Client: A phenylalanine is the lone aromatic residue at this site on YaaA, an S4 domain-containing protein from Fusobacterium.

The target is: MKEIEKIKISTDFIKLDQFLKWVAVCDSGSEAKDIIISNKVKVNDEIEIRRGRKLYPEYKIEVFNRIFIIE

The starting minibinder is: SKLSKKRQLRLFSIMIRNGIRTVLLEAEKQGKSLSKKEIFEEVMRISASDVNSIASSPEMVKRFERKARNRVKKLQ

Computed backbone of the complex, before any changes:
């Protein structure tokens, strides 16, 4: 049961750790780090462990039971 | 490799918060009102795969369940 959340960004890109805070998956950089290093984040269907991964329009992010697409 | 128990518990708290958000938003979208028991059961259902991959032992799975139950109990 996964709903796709479409997320608009006002910048050219957003970094993964900033993104997780922006969409309220977590409340802090420390929580973002814990999530990312746990191998539970996929960017474009591949596990991503880099907190600084740049995310651009049309990217898909999956974490836990949430799926996001950047517009 | 497996995460420390402390880190597992921190992730469980984050997972529960996100799980409850997901369950409540989906219920609202469908025009449904869920009891606390129903919310707990759905959180457990949708979290099962991630819990099993993160938890280092059956004891840690039970701790996730307890944390989820306690957090749902405190909902208004």
């Amino acid at each position: 049961m996964k709903e796709i959340e479409k997320i608009k960004i006002s910048t050219d890109f957003i970094k993964l750790d900033q993104f997780l805070k922006w969409v309220a998956v977590c409340d802090s950089g420390s929580e973002a780090k814990d999530i990312i290093i746990s191998n539970k984040v996929k960017v474009n269907d591949e596990i991503e462990i880099r907190r600084g991964r740049k995310l651009y329009p049309e990217y898909k992010i999956e974490v836990f039971n949430r799926i996001f697409i950047i517009e | 490799s497996k995460l420390s128990k402390k880190r597992q518990l921190r992730l469980f708290s984050i997972m529960i918060r996100n799980g409850i958000r997901t369950v409540l938003l989906e219920a609202e979208k469908q025009g449904k009102s869920l009891s606390k028991k129903e919310i707990f059961e759905e959180v457990m259902r949708i979290s099962a795969s991630d819990v099993n991959s993160i938890a280092s032992s059956p004891e840690m799975v039970k701790r996730f369940e307890r944390k989820a139950r306690n957090r749902v109990k405190k909902l208004q």

Consultant: That is target F64, flanked by hydrophobic V25 and I35, with acidic D27, E31 and D34 nearby. The binder's first helix covers this surface, while its second meets target K40 and N65. Every structure and binding change here is computed from modelled interfaces, not measured. Each mutant is compared with the parent sequence, the best design so far.

Client: Can the binder mutant with I14V and L25R out-bind the starting design?

Consultant: Yes, it is predicted to, and it becomes the parent sequence. The smaller V14 keeps target E31 and I35 and adds V25 and F64. Position 25, previously without a steady partner, gains a salt bridge to target E3. Either substitution could be responsible.

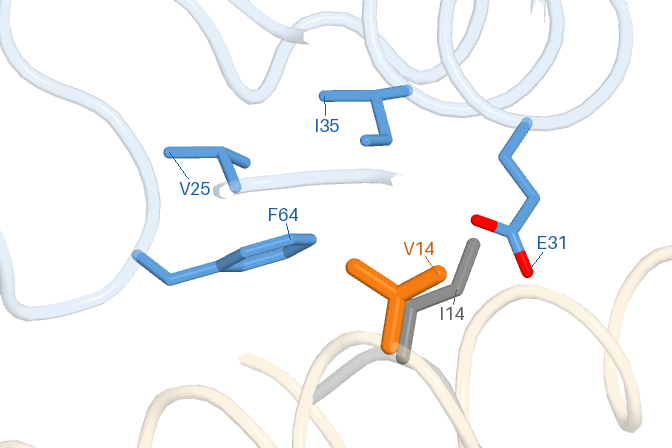
I14V beside target V25, E31, I35 and F64, with the old side chain gray, the new one orange and target residues blue. Each close-up shows one of several predicted models, with close polar atoms joined by dashes; the text counts only contacts that most of the models share.

Client: Is the interaction likely to be reinforced by R21K?

Consultant: No, likely undermined. Binder R21 pairs with target E5 and rests against R66. Lysine hydrogen-bonds to the target A24 backbone instead, but stays near positive R66, perhaps with less to offset the repulsion.

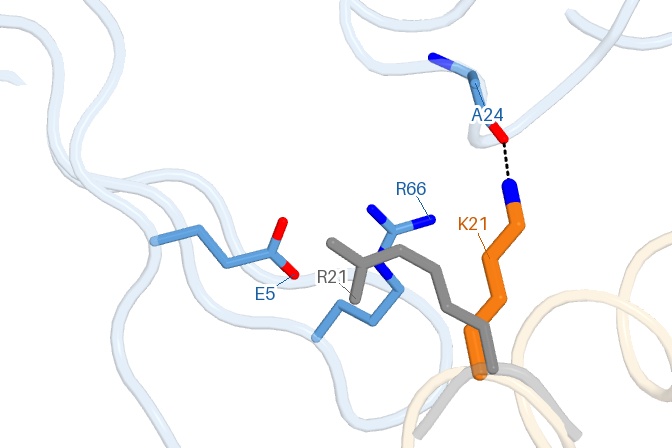
R21K with target E5, A24 and R66.

Client: Tell me whether N18T with V51I affects binding.

Consultant: It seems to: predicted binding weakens sharply. Binder N18 hydrogen-bonds to target R66 and the V25 backbone. The shorter threonine only grazes that loop, and the pose shifts. Position 51 has no steady contact either way, so I suspect N18T.

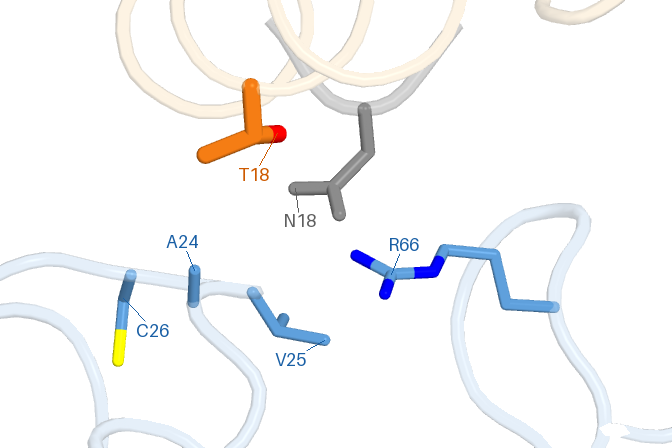
N18T with target A24, V25, C26 and R66.

Client: Is V14I with M15L an improvement or a regression?

Consultant: A predicted regression. Isoleucine at 14 gives up target V25 and F64, while leucine at 15 meets F64 as methionine does. Valine may simply fit better, though M15L could share the blame.

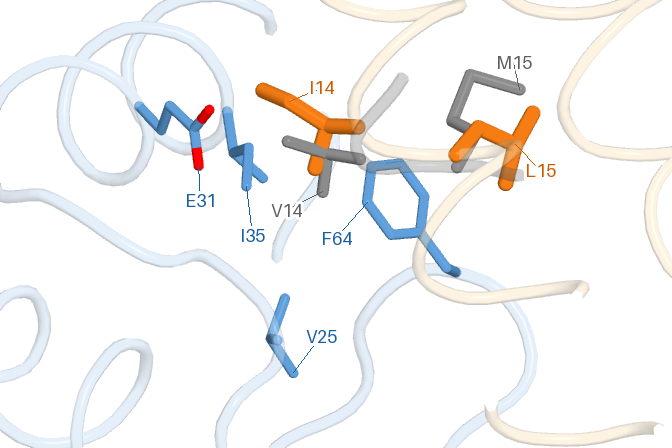
V14I and M15L with target V25, E31, I35 and F64.

Client: Can the mutant with R7H and K29Q out-bind the parent sequence?

Consultant: No, it ties in the predictions and isn't kept. Salt bridges to target D34 and E3 become hydrogen bonds, and binder H7 also leans on target I37. These contacts may make up for the lost charge pairs.

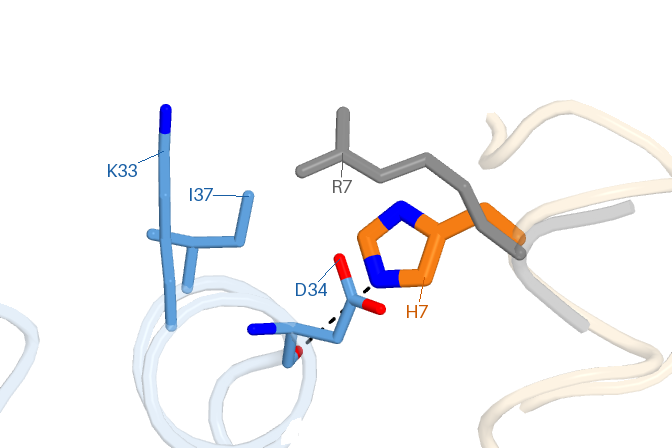
R7H with target K33, D34 and I37.

Client: Are R10Y and K29L likely to reinforce the interaction?

Consultant: No, they likely undermine it badly. Tyrosine hydrogen-bonds to target E31 but forfeits the salt bridge to D34, and leucine cannot replace lysine's bridge to E3. Removing two positive charges opposite acidic residues is a plausible cause.

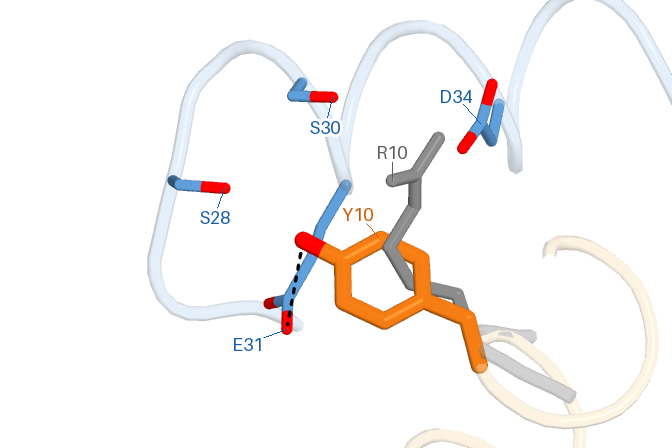
R10Y with target S28, S30, E31 and D34.

Client: Tell me whether K29R affects binding.

Consultant: It seems to: modelled binding improves, so R29 joins the parent sequence. The contacts don't explain it, since lysine pairs with target E3 and arginine has no lasting partner in this model.

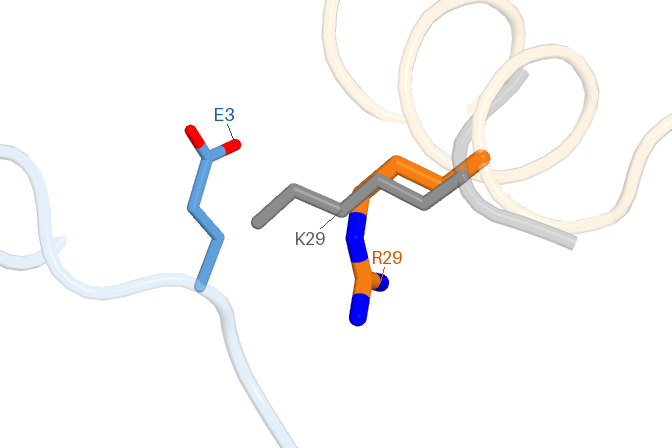
K29R with target E3.

Client: In terms of binding, is R7E an improvement or a regression?

Consultant: A regression, as computed. Binder R7 forms a salt bridge with target D34, whereas glutamate puts a negative charge beside that aspartate. Suiting D34 apparently matters more than escaping the like charge of target K33.

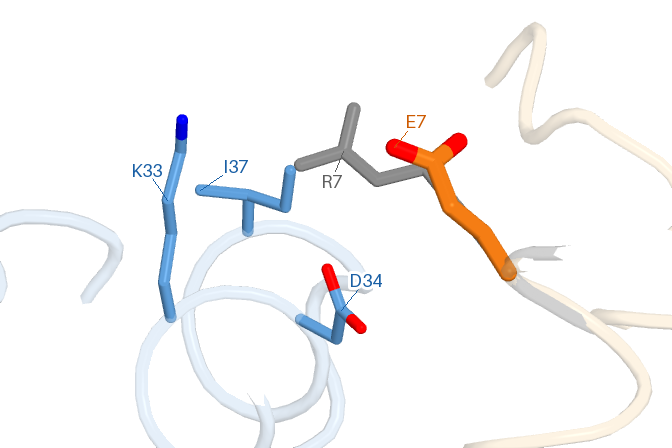
R7E with target K33, D34 and I37.

Client: Can L3Y with I46E out-bind the parent sequence?

Consultant: No, it is predicted to fall short. Position 3, in a binder loop, leaves target I37 for S38. Position 46 keeps its backbone hydrogen bond to target N65, but now carries a charge. Either the lost hydrophobic contact or that charge might hurt.

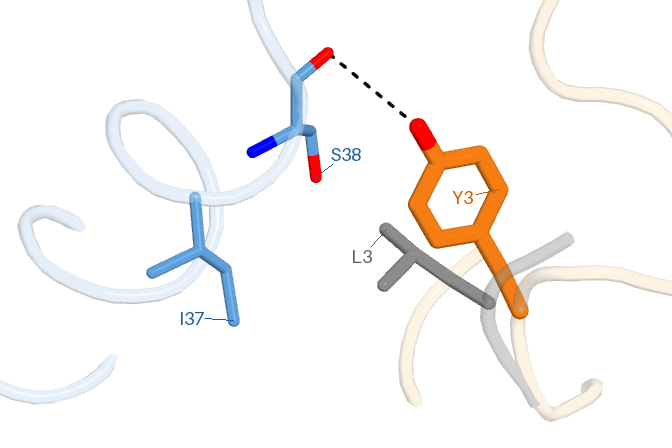
L3Y with target I37 and S38.

Client: Is the interaction likely to be reinforced by L3M?

Consultant: No, likely left as is, and leucine stays. Methionine also moves from target I37 to S38, which suggests that leaving I37 costs little in itself.

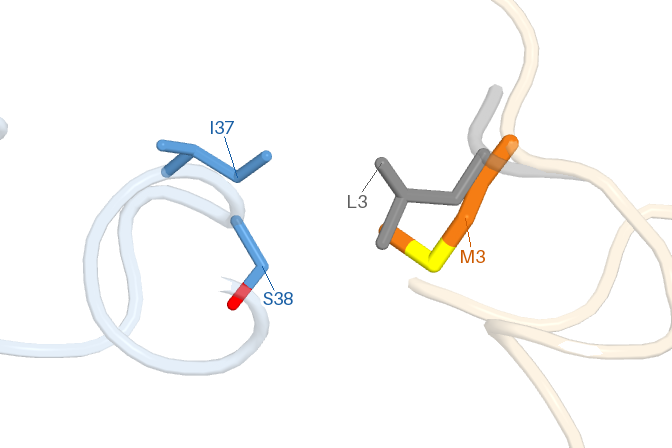
L3M with target I37 and S38.

Client: Tell me whether M15F with R17Y affects binding.

Consultant: It seems to: predicted binding is much weaker. Binder R17 bridges both target D27 and E31, while tyrosine merely brushes A24. Phenylalanine at 15 still meets target F64, so the lost bridges are the more visible explanation.

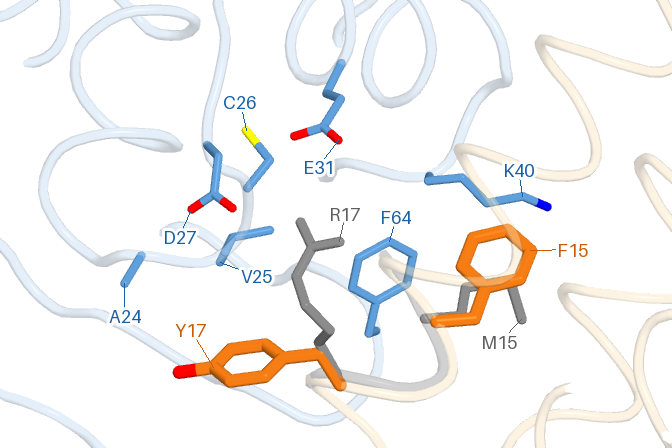
R17Y and M15F with target residues including A24, D27, E31 and F64.

Client: And is M15Y with R17K an improvement or a regression?

Consultant: A large predicted regression. Lysine holds target D27 but loses E31, and tyrosine still meets F64. Arginine's broad charged tip may be needed to span both acids. However, both mutants at 17 also put a ring at 15, so bulk there could contribute.

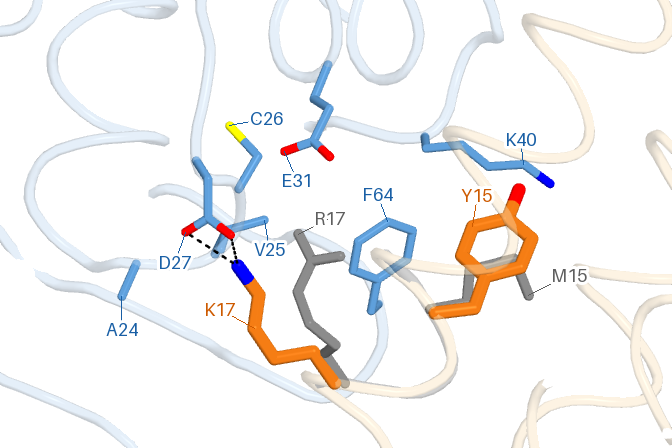
R17K and M15Y with target residues including D27, E31 and F64.

Client: Can the mutant with L11V and K37E out-bind the parent sequence?

Consultant: Yes, the model says it can, and both substitutions carry forward. Valine at 11 keeps target D34 and trades I35 for F64, while binder V14 picks up contact with target V25. A shorter side chain may let the helix settle better. Position 37 has no steady contact before or after, though its charge reversal could act indirectly.

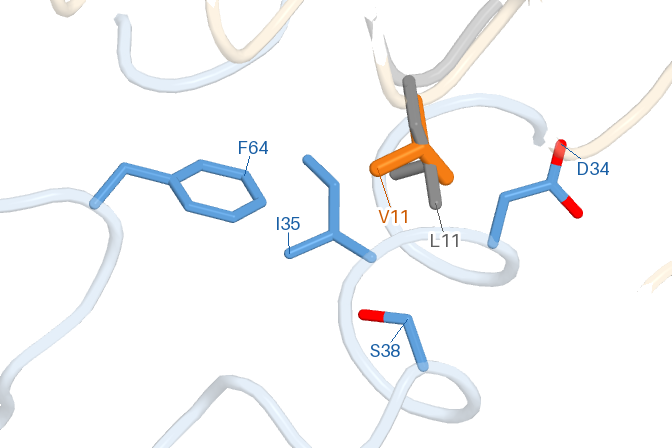
L11V with target D34, I35, S38 and F64.

Client: Are R7K and R21M likely to reinforce the interaction?

Consultant: No, they likely undermine it severely. In the parent sequence, these arginines pair with target D34 and E5. The mutant cannot be placed reliably on the target, so its contacts are unknown, although methionine has no charge to offer E5.

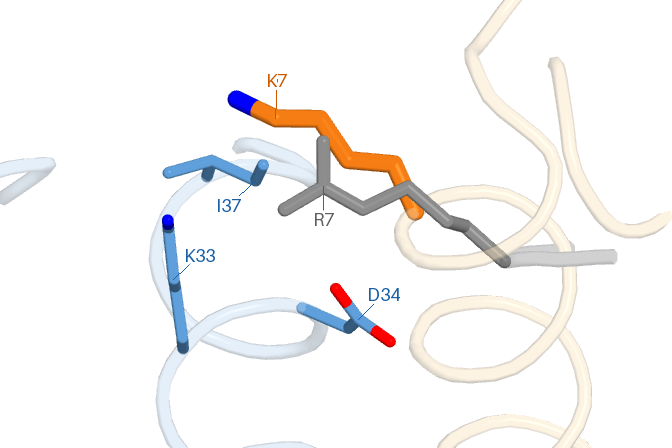
R7K, laid onto the earlier design's pose, with target K33, D34 and I37.

Client: Tell me whether R21K affects binding in the current parent sequence.

Consultant: It seems to: computed binding weakens again. Lysine loses target E5 and the packing against R66. Binder R25 takes up E5 but also approaches target R66, so that rearrangement may bring its own repulsion.

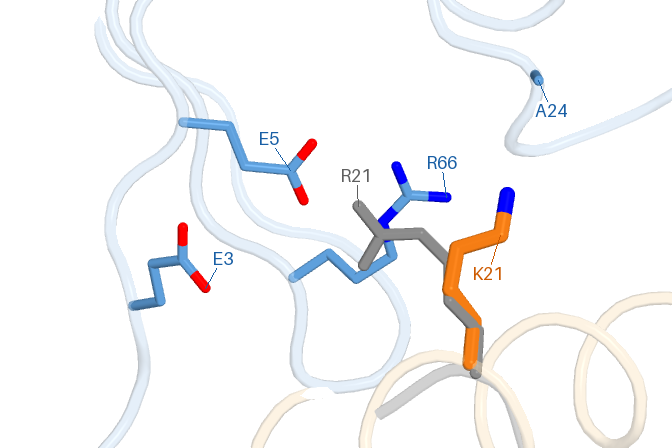
R21K with target E3, E5, A24 and R66.

Client: Is the reversal R29K an improvement or a regression?

Consultant: Neither; it is predicted to perform on par, and R29 stays. Here both side chains form a salt bridge with target E3, so arginine's earlier advantage doesn't look general.

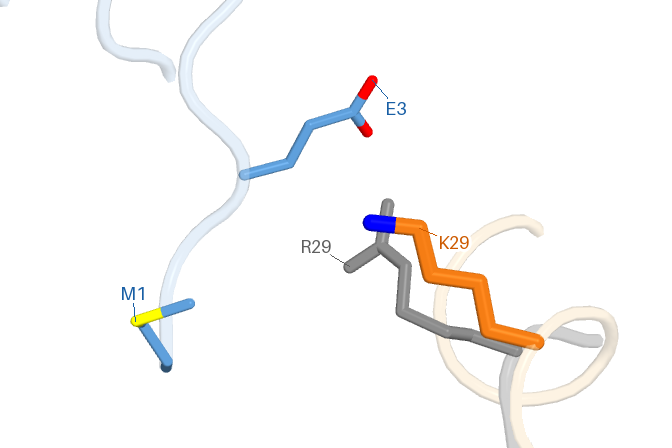
R29K with target M1 and E3.

Client: Can R29K with D50M out-bind the parent sequence?

Consultant: No, it falls far short in the predictions. Methionine at 50 touches target K40 and F64 but loses aspartate's salt bridge to K40, and position 29 lets go of target E3. Since R29K alone ties, D50M is the probable cause.

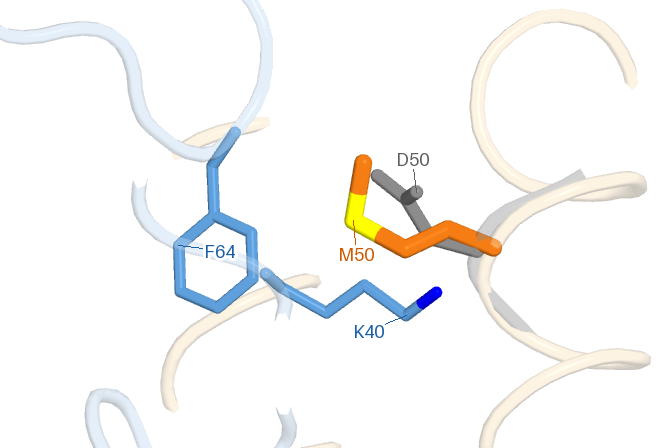
D50M with target K40 and F64.

Client: Is the interaction likely to be reinforced by N18I?

Consultant: No, likely undermined, and heavily. Isoleucine still lies against target V25, but its side chain cannot hydrogen-bond to that backbone or to R66. Binder R21 also loses target E5. Together with the threonine mutant, this suggests that both asparagine's polarity and its reach matter.

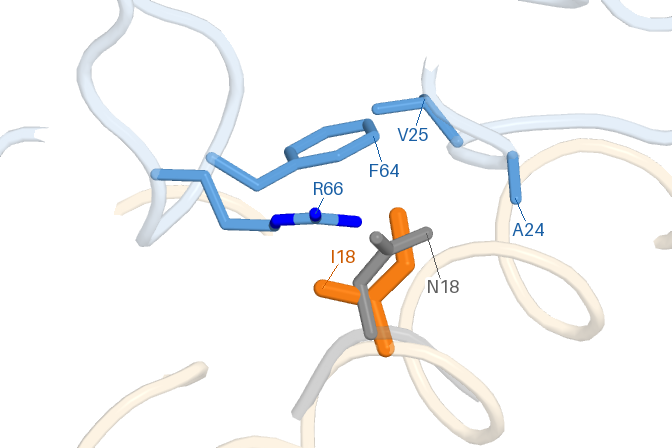
N18I with target A24, V25, F64 and R66.

Client: Which design comes out best overall?

Consultant: The one carrying L11V, I14V, L25R, K29R and K37E. It is predicted to bind far better than the start, with a confidently modelled interface.

Its sequence is: SKLSKKRQLRVFSVMIRNGIRTVLREAERQGKSLSKEEIFEEVMRISASDVNSIASSPEMVKRFERKARNRVKKLQ

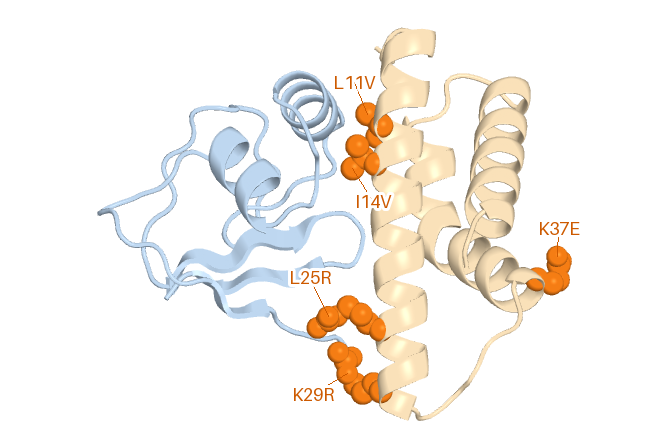
The whole final complex, with the target pale blue, the binder pale orange and side chains that differ from the start as orange spheres.

Client: So what does this target want from a binder?

Consultant: At the centre, the predictions favor asparagine at 18, hydrogen-bonding to target R66 and the V25 backbone. Around target F64 they favor compact valines at 11 and 14 with methionine at 15, though none of those three is tested alone.

Around that core, they favor complementary charges: binder R7 and R10 for target D34, R17 for target D27 and E31, R21 for target E5, and D50 for target K40. Binder R25 and either arginine or lysine at 29 face target E3. There is some latitude at the edge, where methionine is tolerated at 3, as is histidine at 7 alongside glutamine at 29.

The predictions argue against replacing binder N18, putting lysine at 21 or placing an acid at 7. Less directly, the paired substitutions warn against aromatic rings at 15 and against giving up the salt bridges at 10, 17 or 50.